User: This site on a bacterial nuclear transport factor 2 family protein mixes greasy side chains with polar groups and exposed backbone. How can a binder cover the former without stranding the latter away from water?

The target is: MKRKQDQTHTKKKMKVIENYKMAIENSDENLLKEVFASQVRVEVPAGPSVDHPASTASYILSQVAKTAPGIRCDLTADAGNNWFFLCFEGELESQKLQAIDQVHLNNDGKIDHIIIYMRPIPVAQKFAEVIMQRLQPAR

The starting 87-residue minibinder is: SRRERLERALRYVRYVSAALFFGFFPGMDPEEAVKESYEVMREVDPELAERLEEKVREAGSEEEIEKALQEILSEFEGVLEKKLEEE

Modelled complex:
């Protein structure tokens, strides 16, 4: 009973993590909304730690693969306590970038906390600049 | 059209939310962002715009201003999405 229940929770959690991975890789805003809790705390390399509504977080994070086309996650690790690490690799303007998303699932199996690490530092800064340029309203 | 105005407001709200996400990246002045957000909101939801002004007035730091703006814009995004569904 306990082992069967644990396997079910693990499969459910891995499904959410796989959906997050695919949503990032495919710029799938709606799938991000489905896996996010109503409020998501997001920490980025250069920005503050702020809670965002799922609609905002999903919209912004759906720009990742549009900014670094072909970005993909080849390594996922279950770190325990509902924390997961997803290692992404991609390119921005022919410069290699590497990122780790440290992702937490709440008790409802929704993502409520994301910490993003990115290297090298000059590319990480440029990545944020390019996203903001893409989001800038038309003049 | 009313739909086009709501869509422009939603794009603006998402842009400011993204700037808050990235720590007012780069060159966005929090005071100017508050003024612009107030003007966008007052045309759609005047009560929410007044609440933004009150929260900013009560804020004691730039961090508290940014938090107030994020919270109110999150609520406003929901208002805009609901109104767009009705169109």
């Amino acid at each position: 009973m306990k082992r069967k229940q644990d396997q079910t929770h693990t499969k459910k959690k891995m499904k959410v993590i796989e959906n997050y991975k695919m949503a990032i890789e495919n710029s799938d805003e709606n799938l991000l909304k489905e896996v996010f809790a109503s409020q998501v705390r997001v920490e980025v390399p250069a920005g503050p730690s702020v809670d965002h509504p799922a609609s905002t977080a999903s919209y912004i994070l759906s720009q990742v693969a549009k900014t670094a086309p072909g970005i993909r996650c080849d390594l996922t690790a279950d770190a325990g306590n509902n924390w997961f690490f997803l290692c992404f690799e991609g390119e921005l303007e022919s410069q290699k970038l590497q990122a780790i998303d440290q992702v937490h699932l709440n008790n409802d199996g929704k993502i409520d906390h994301i910490i993003i690490y990115m290297r090298p530092i000059p590319v990480a800064q440029k990545f944020a600049e390019v996203i903001m340029q893409r989001l800038q309203p038309a003049r | 059209s009313r739909r086009e105005r709501l869509e422009r407001a939603l794009r603006y709200v998402r842009y400011v939310s993204a700037a808050l996400f990235f720590g007012f990246f780069p060159g966005m002045d929090p005071e100017e962002a508050v003024k612009e957000s107030y003007e966008v909101m007052r045309e759609v939801d005047p009560e929410l715009a007044e609440r933004l002004e009150e929260k900013v007035r009560e804020a004691g730091s730039e961090e508290e201003i940014e938090k107030a703006l994020q919270e109110i814009l999150s609520e406003f995004e929901g208002v805009l999405e609901k109104k767009l569904e009705e169109e």

Expert: It begins with helix 1 against the target's nonpolar patches and helix 4 beside a strand and a neighbouring helix. All structures and binding changes here are computed predictions, not observations. Each round is compared with the parent, the best design so far.

User: What does Tyr15Gln + Phe21Trp do?

Expert: It gives a much poorer predicted binder, with no reliable placement on the target. In the parent, Tyr15 lies against target Met132, Leu135, Gln136 and Pro137, and Phe21 against Val42, Val44, His52 and Ile60. Losing one ring or enlarging the other could be responsible.

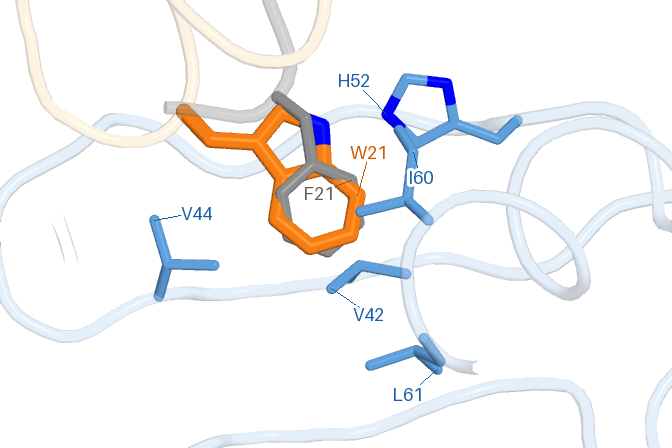
Phe21Trp near target Val42, Val44, His52 and Ile60, with the old side chain gray, the new orange and target residues blue. Only one of the repeated predictions is pictured each time, with dashes for its possible hydrogen bonds; a bond that most other predictions lack is treated as absent in the text.

User: And Tyr15His + Phe21Asp + Phe25Trp + Gln70Glu?

Expert: This is a far poorer predicted binder, without a dependable pose. Besides altering Tyr15, it enlarges Phe25 beside target Ala128 and Glu129 and puts charges where Phe21 and Gln70 meet target valines. Burying charge is costly, but no mutation is isolated.

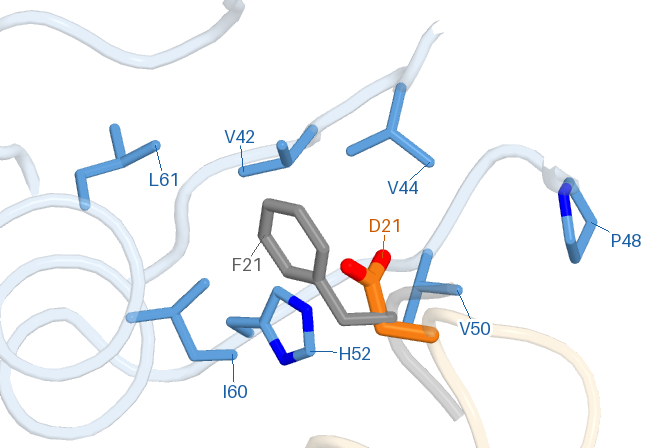
Phe21Asp near target Val42, Val44 and His52.

User: How about Tyr15Phe + Ser74Lys?

Expert: The pair makes a much poorer predicted binder, and its position is unresolved. Residue 15 loses only its hydroxyl, while a long cation replaces the small Ser74 against target Pro53. Either might matter.

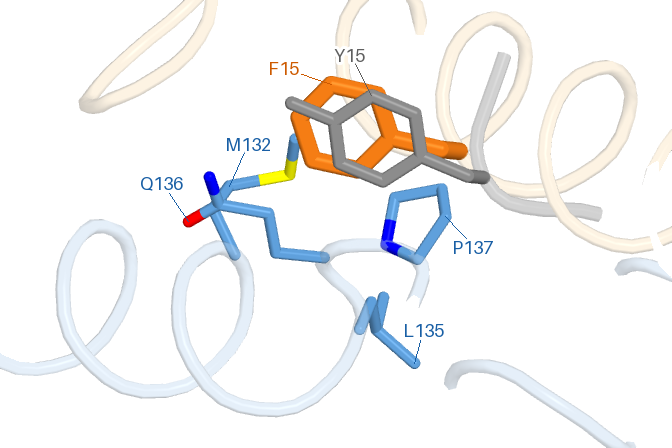
Tyr15Phe beside target Met132, Leu135, Gln136 and Pro137.

User: Tyr15His + Ser74Asp?

Expert: Again the design is a far poorer predicted binder, with no trustworthy pose. Histidine offers target Met132 and Leu135 a smaller, more polar ring, and aspartate brings charge beside Pro53. Their effects cannot be separated.

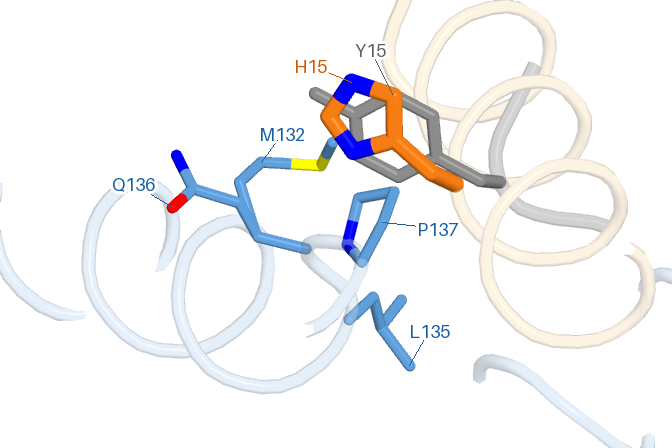
Tyr15His beside target Met132, Leu135 and Pro137.

User: What comes of Arg14Met + Phe22Asn?

Expert: A poorer predicted binder, whose placement is uncertain. Methionine cannot keep Arg14's salt bridge to target Glu29. Asparagine replaces the Phe22 ring that covers target Ile60, Ala128 and Ile131, plausibly a poor trade on such a greasy surface.

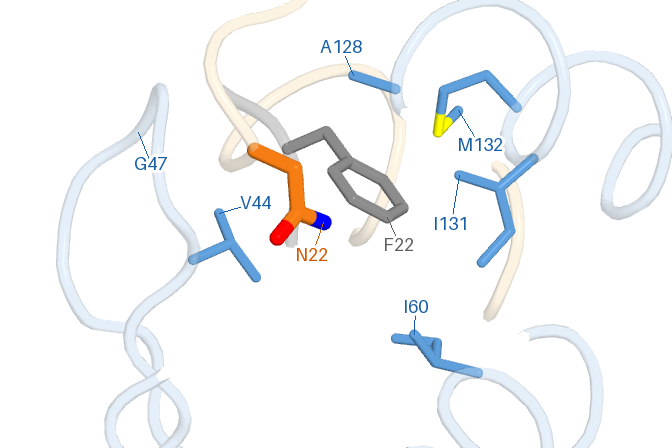
Phe22Asn near target Ile60, Ala128 and Ile131.

User: And Ala19Glu + Glu54Arg?

Expert: The result is a poorer predicted binder, lacking a clear pose. Ala19 touches target Met132, where a carboxylate may be unwelcome. Glu54, in helix 3, has no lasting target contact, though reversing its charge could affect the binder itself.

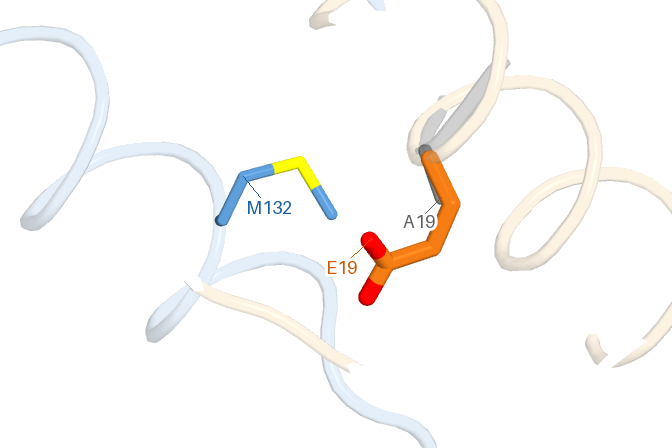
Ala19Glu beside target Met132.

User: What does Tyr15Leu do alone?

Expert: It yields a much poorer predicted binder that cannot be placed reliably. Leucine is still hydrophobic, so greasiness seems insufficient for the target surface running from Met132 to Pro137.

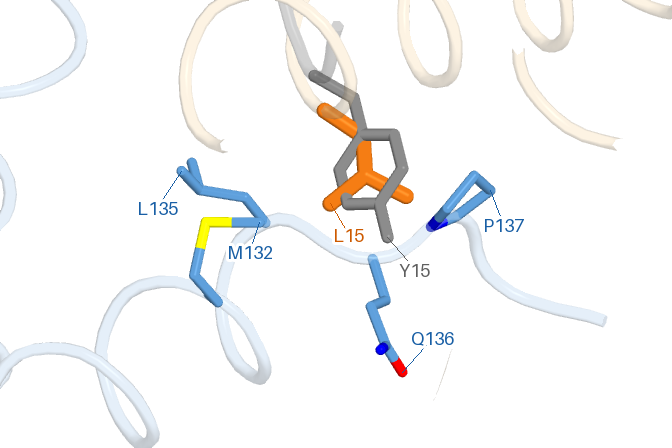
Tyr15Leu beside target Met132, Leu135, Gln136 and Pro137.

User: And Tyr15Arg?

Expert: Arginine also makes a far poorer predicted binder, with no settled pose. It has reach, but is flexible and charged, so it probably cannot replace tyrosine's broad face against target Met132, Leu135 and Pro137. The starting design remains the parent.

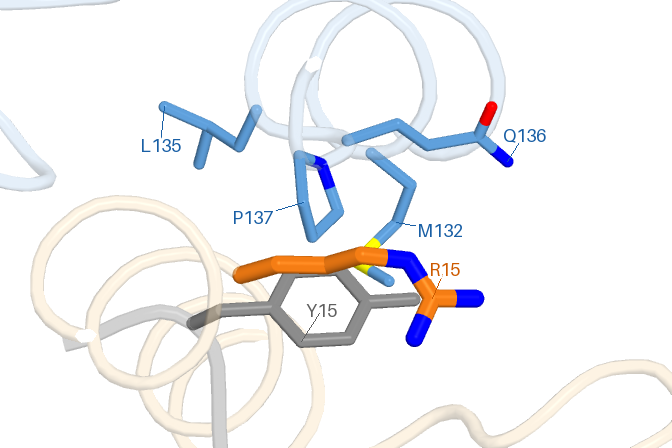
Tyr15Arg beside target Met132, Leu135 and Pro137.

User: What about Glu77Gln + Gly78Glu?

Expert: This is a better predicted binder and becomes the parent. Glu77 hydrogen-bonds to target Ser55 and Thr56, whereas Gln77 and Glu78 only graze Ser55, so the contacts do not explain the gain. Replacing glycine may steady helix 4.

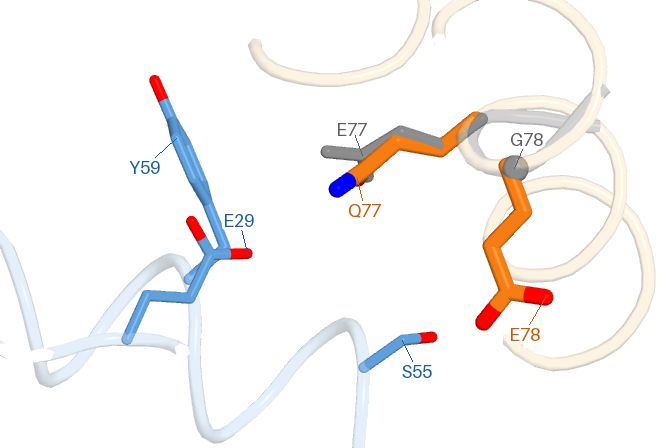
Glu77Gln + Gly78Glu near target Glu29, Ser55 and Tyr59, with the old binder laid onto the new pose.

User: Tyr12Trp + Val79Ile?

Expert: Together they give a better predicted binder, and both are kept. Tyr12 only brushes target Pro137, while the larger Trp12 rests against it, a pairing that suits aromatic rings. Binder Arg11 gains hydrogen bonds to the backbone of target Arg134 and Gln136, and Phe22 reaches Val44. Residue 79 stays off the interface, but may still contribute.

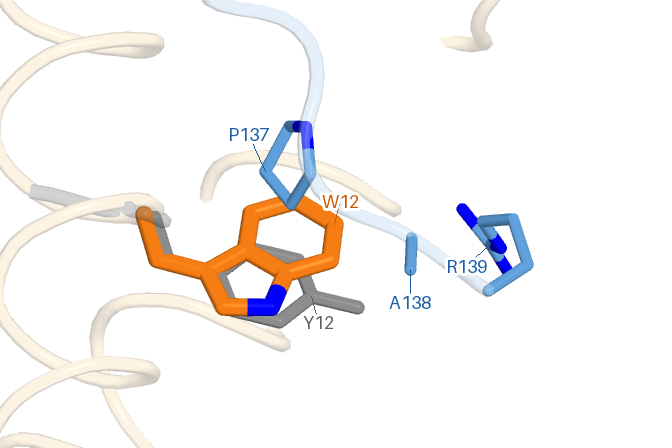
Tyr12Trp near target Pro137, Ala138 and Arg139.

User: How does Arg14Ile + Tyr15Met fare?

Expert: It is a much poorer predicted binder, without a credible pose. Arg14 lies against target Tyr59 in the parent, but earlier rounds make losing Tyr15's ring from the Met132 patch the likelier cause.

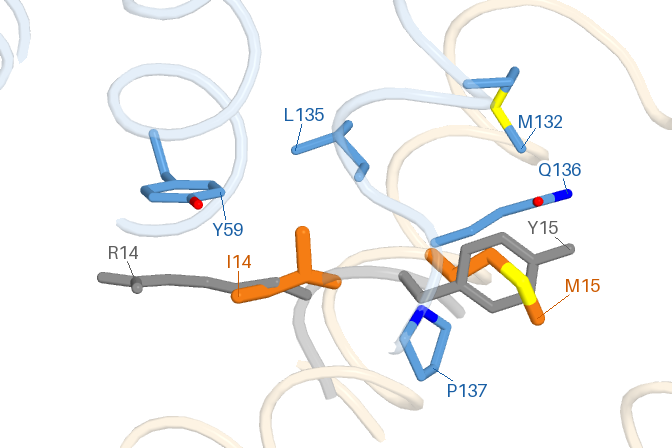
Arg14Ile + Tyr15Met near target Tyr59, Met132 and Pro137.

User: And Gly23Asn?

Expert: The design is about as good a predicted binder as the parent, which stays. Loop residue Gly23 skims target Pro48, and asparagine also skims Ala46 and Gly47. Binder Arg14 pairs with target Glu29 and Gln70 hydrogen-bonds to Asp51 and His52, but Arg11 loses its backbone bonds and its contact with Pro137. These shifts may cancel.

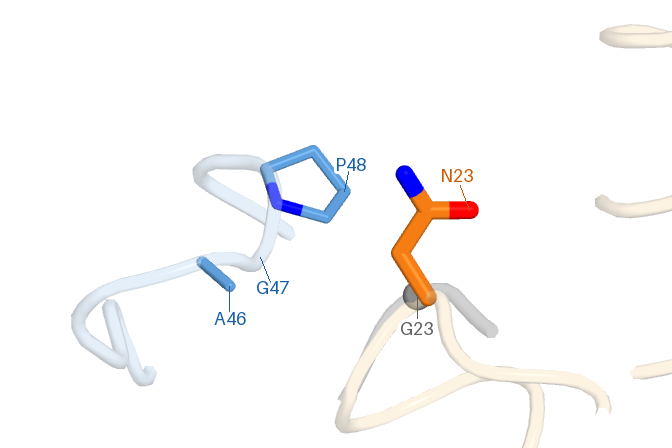
Gly23Asn beside target Ala46, Gly47 and Pro48.

User: What about Arg8Tyr + Ala18Val + Phe21Tyr + Glu71Gly?

Expert: That makes a far poorer predicted binder with an undetermined pose. Arg8 and Glu71 hardly touch the target, whereas Ala18 nestles against its Ile60 and Met132, and Phe21 among Val42, Val44, His52, Ile60 and Leu61. Crowding there is plausible, as is glycine loosening helix 4.

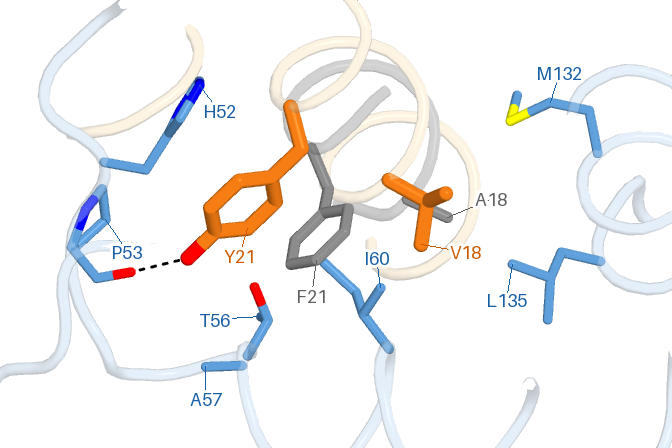
Ala18Val + Phe21Tyr near target His52, Ile60 and Met132.

User: Arg14Ile + Phe21Asn + Gln70Leu + Ser74Asn?

Expert: The combination is a better predicted binder and takes over as parent. Ile14 extends the contact with target Tyr59 to Thr56 and Ile60. Asn21 gives up some of phenylalanine's nonpolar contacts but hydrogen-bonds to His52 and the backbone of Val42 and Pro48, suggesting that this pocket can use a neutral amide.

On helix 4, Leu70 settles against target Val50, which Gln70 only grazes. Residue 74 stays by Pro53, exchanging a hydrogen bond to Ser55 for one to Asp51's backbone. Binder Gln77 and Glu81 now bond to Ser55, while Arg11 loses its backbone bonds and Phe22 leaves Ile60. No single mutation can take the credit.

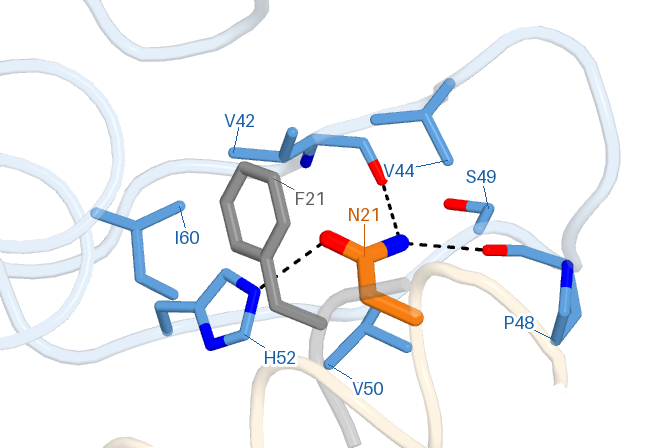
Phe21Asn near target Val42, Pro48, Val50 and His52.

User: What does Phe24Met + Gln77Phe do?

Expert: It produces a poorer predicted binder. Met24 keeps Phe24's contacts with target Ala128, Glu129 and Met132. Phe77 lies against Pro53 and Ser55 but cannot make glutamine's hydrogen bond to Ser55, and binder Asn74 slips off Pro53. That points tentatively to position 77.

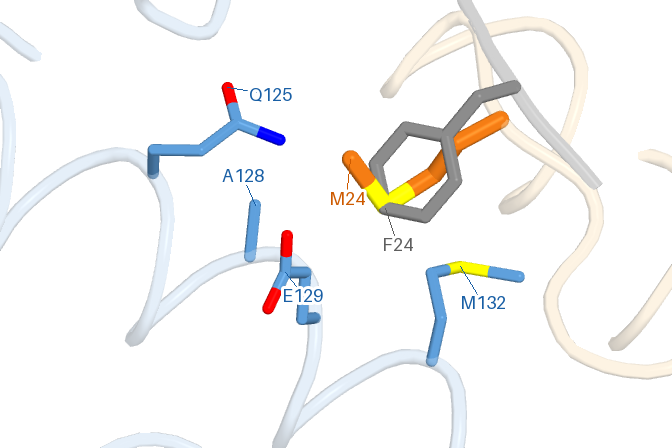
Phe24Met beside target Ala128, Glu129 and Met132.

User: And Tyr15Leu in this parent?

Expert: Here too it is a much poorer predicted binder. Leucine retains target Leu135 and Gln136 but misses Met132 and Pro137. Binder Trp12 also loses Pro137, and Asn21 trades its packing against His52 for Val44. Tyrosine apparently spans this patch and helps seat its neighbours.

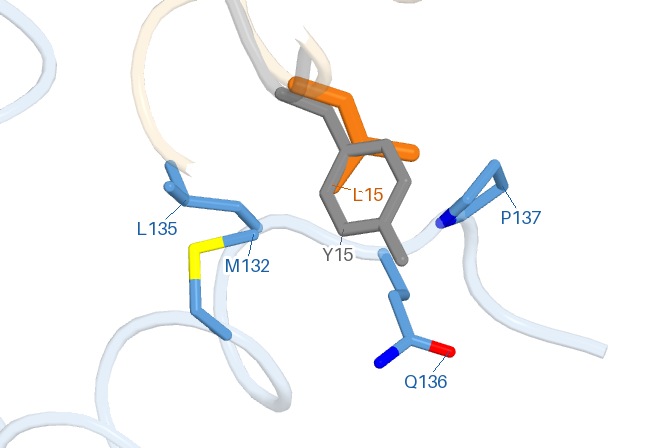
Tyr15Leu near target Met132, Leu135, Gln136 and Pro137.

User: What about Val13Ser?

Expert: This gives a far better predicted binder, the new parent. Neither valine nor serine makes steady contact with the target, so the effect is presumably indirect, perhaps a shift in how helix 1 sits. Binder Phe22 regains target Ile60, Pro26 meets Gln133 and Met28 meets Gln136. Meanwhile, Asn21 loses packing against Val42 and His52, and Gln77 its bond to Ser55.

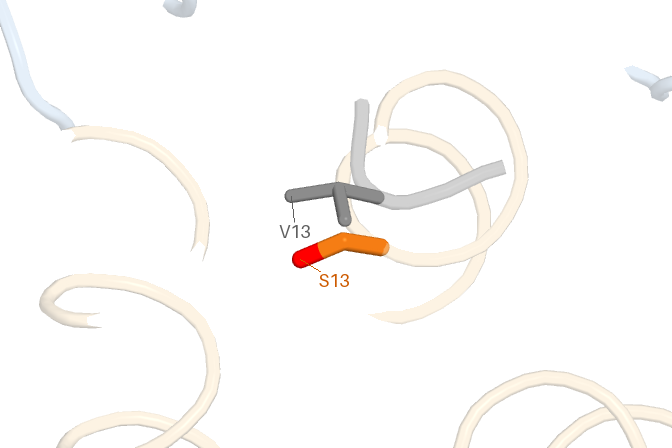
Val13Ser, with no target residue close enough to be drawn.

User: Trp12Lys?

Expert: Lysine makes a poorer predicted binder. It still touches target Pro137, but a flexible chain probably covers proline less well than an indole ring. Binder Pro26 also loses target Gln133, and Gln77 loses Pro53.

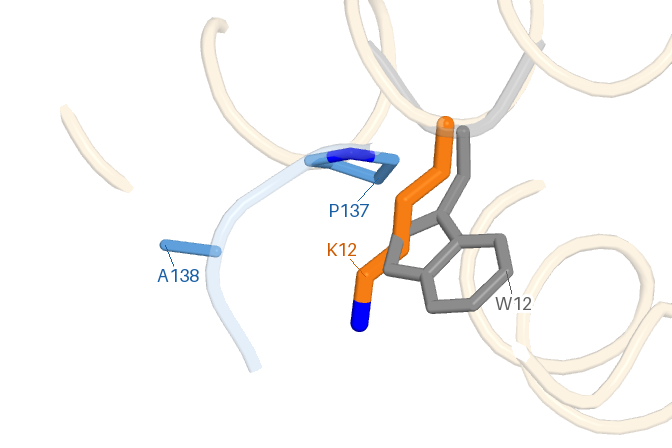
Trp12Lys beside target Pro137 and Ala138.

User: And Phe24Leu?

Expert: It is neither a better nor a poorer predicted binder to any clear degree, so the parent stands. Leucine keeps the contacts with target Ala128, Glu129 and Met132, suggesting that this loop position does not need a ring.

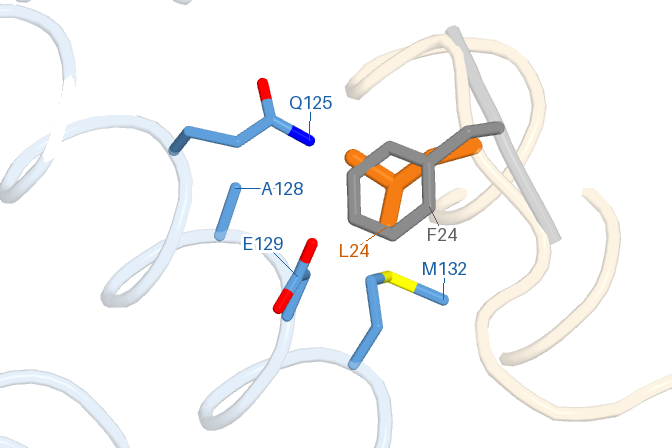
Phe24Leu beside target Ala128, Glu129 and Met132.

User: Which design is best overall?

Expert: The one carrying Tyr12Trp + Val13Ser + Arg14Ile + Phe21Asn + Gln70Leu + Ser74Asn + Glu77Gln + Gly78Glu + Val79Ile. It is a far better predicted binder than the start, and its interface is modelled with confidence.

Its sequence is: SRRERLERALRWSIYVSAALNFGFFPGMDPEEAVKESYEVMREVDPELAERLEEKVREAGSEEEIEKALLEILNEFQEILEKKLEEE

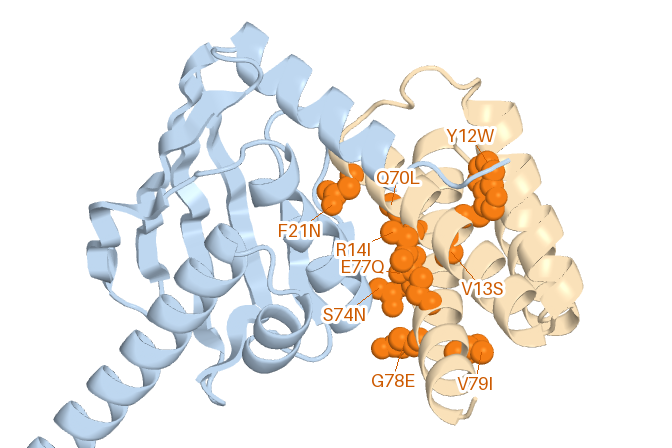
The whole final complex, with the target pale blue, the binder pale orange and side chains that differ from the start as orange spheres.

User: What does this target want from a binder?

Expert: The predictions favor a nonpolar face on helix 1, with Tyr15 spanning target Met132 to Pro137 and Trp12 against Pro137. Binder Ile14, small Ala18 and aromatic Phe22 cover target Ile60, with the latter two also meeting Met132. Position 24 accepts phenylalanine or leucine, and serine is preferred to valine at 13, away from the interface.

They also favor neutral amides where the target offers polar partners: Asn21 for His52 and the Val42 and Pro48 backbone, Asn74 for Gln39 and the Asp51 backbone, and Gln77 for Thr56. Alongside these, binder Leu70 covers target Val50 and Glu78 bonds to Gln39. These residues arrive in groups, so their individual worth is uncertain.

Above all, the predictions argue against replacing Tyr15, and also against lysine at 12. With less certainty, they disfavor extra bulk at 18 or 21, charge at 19, 21 or 74, a small polar side chain at 22 and a ring at 77.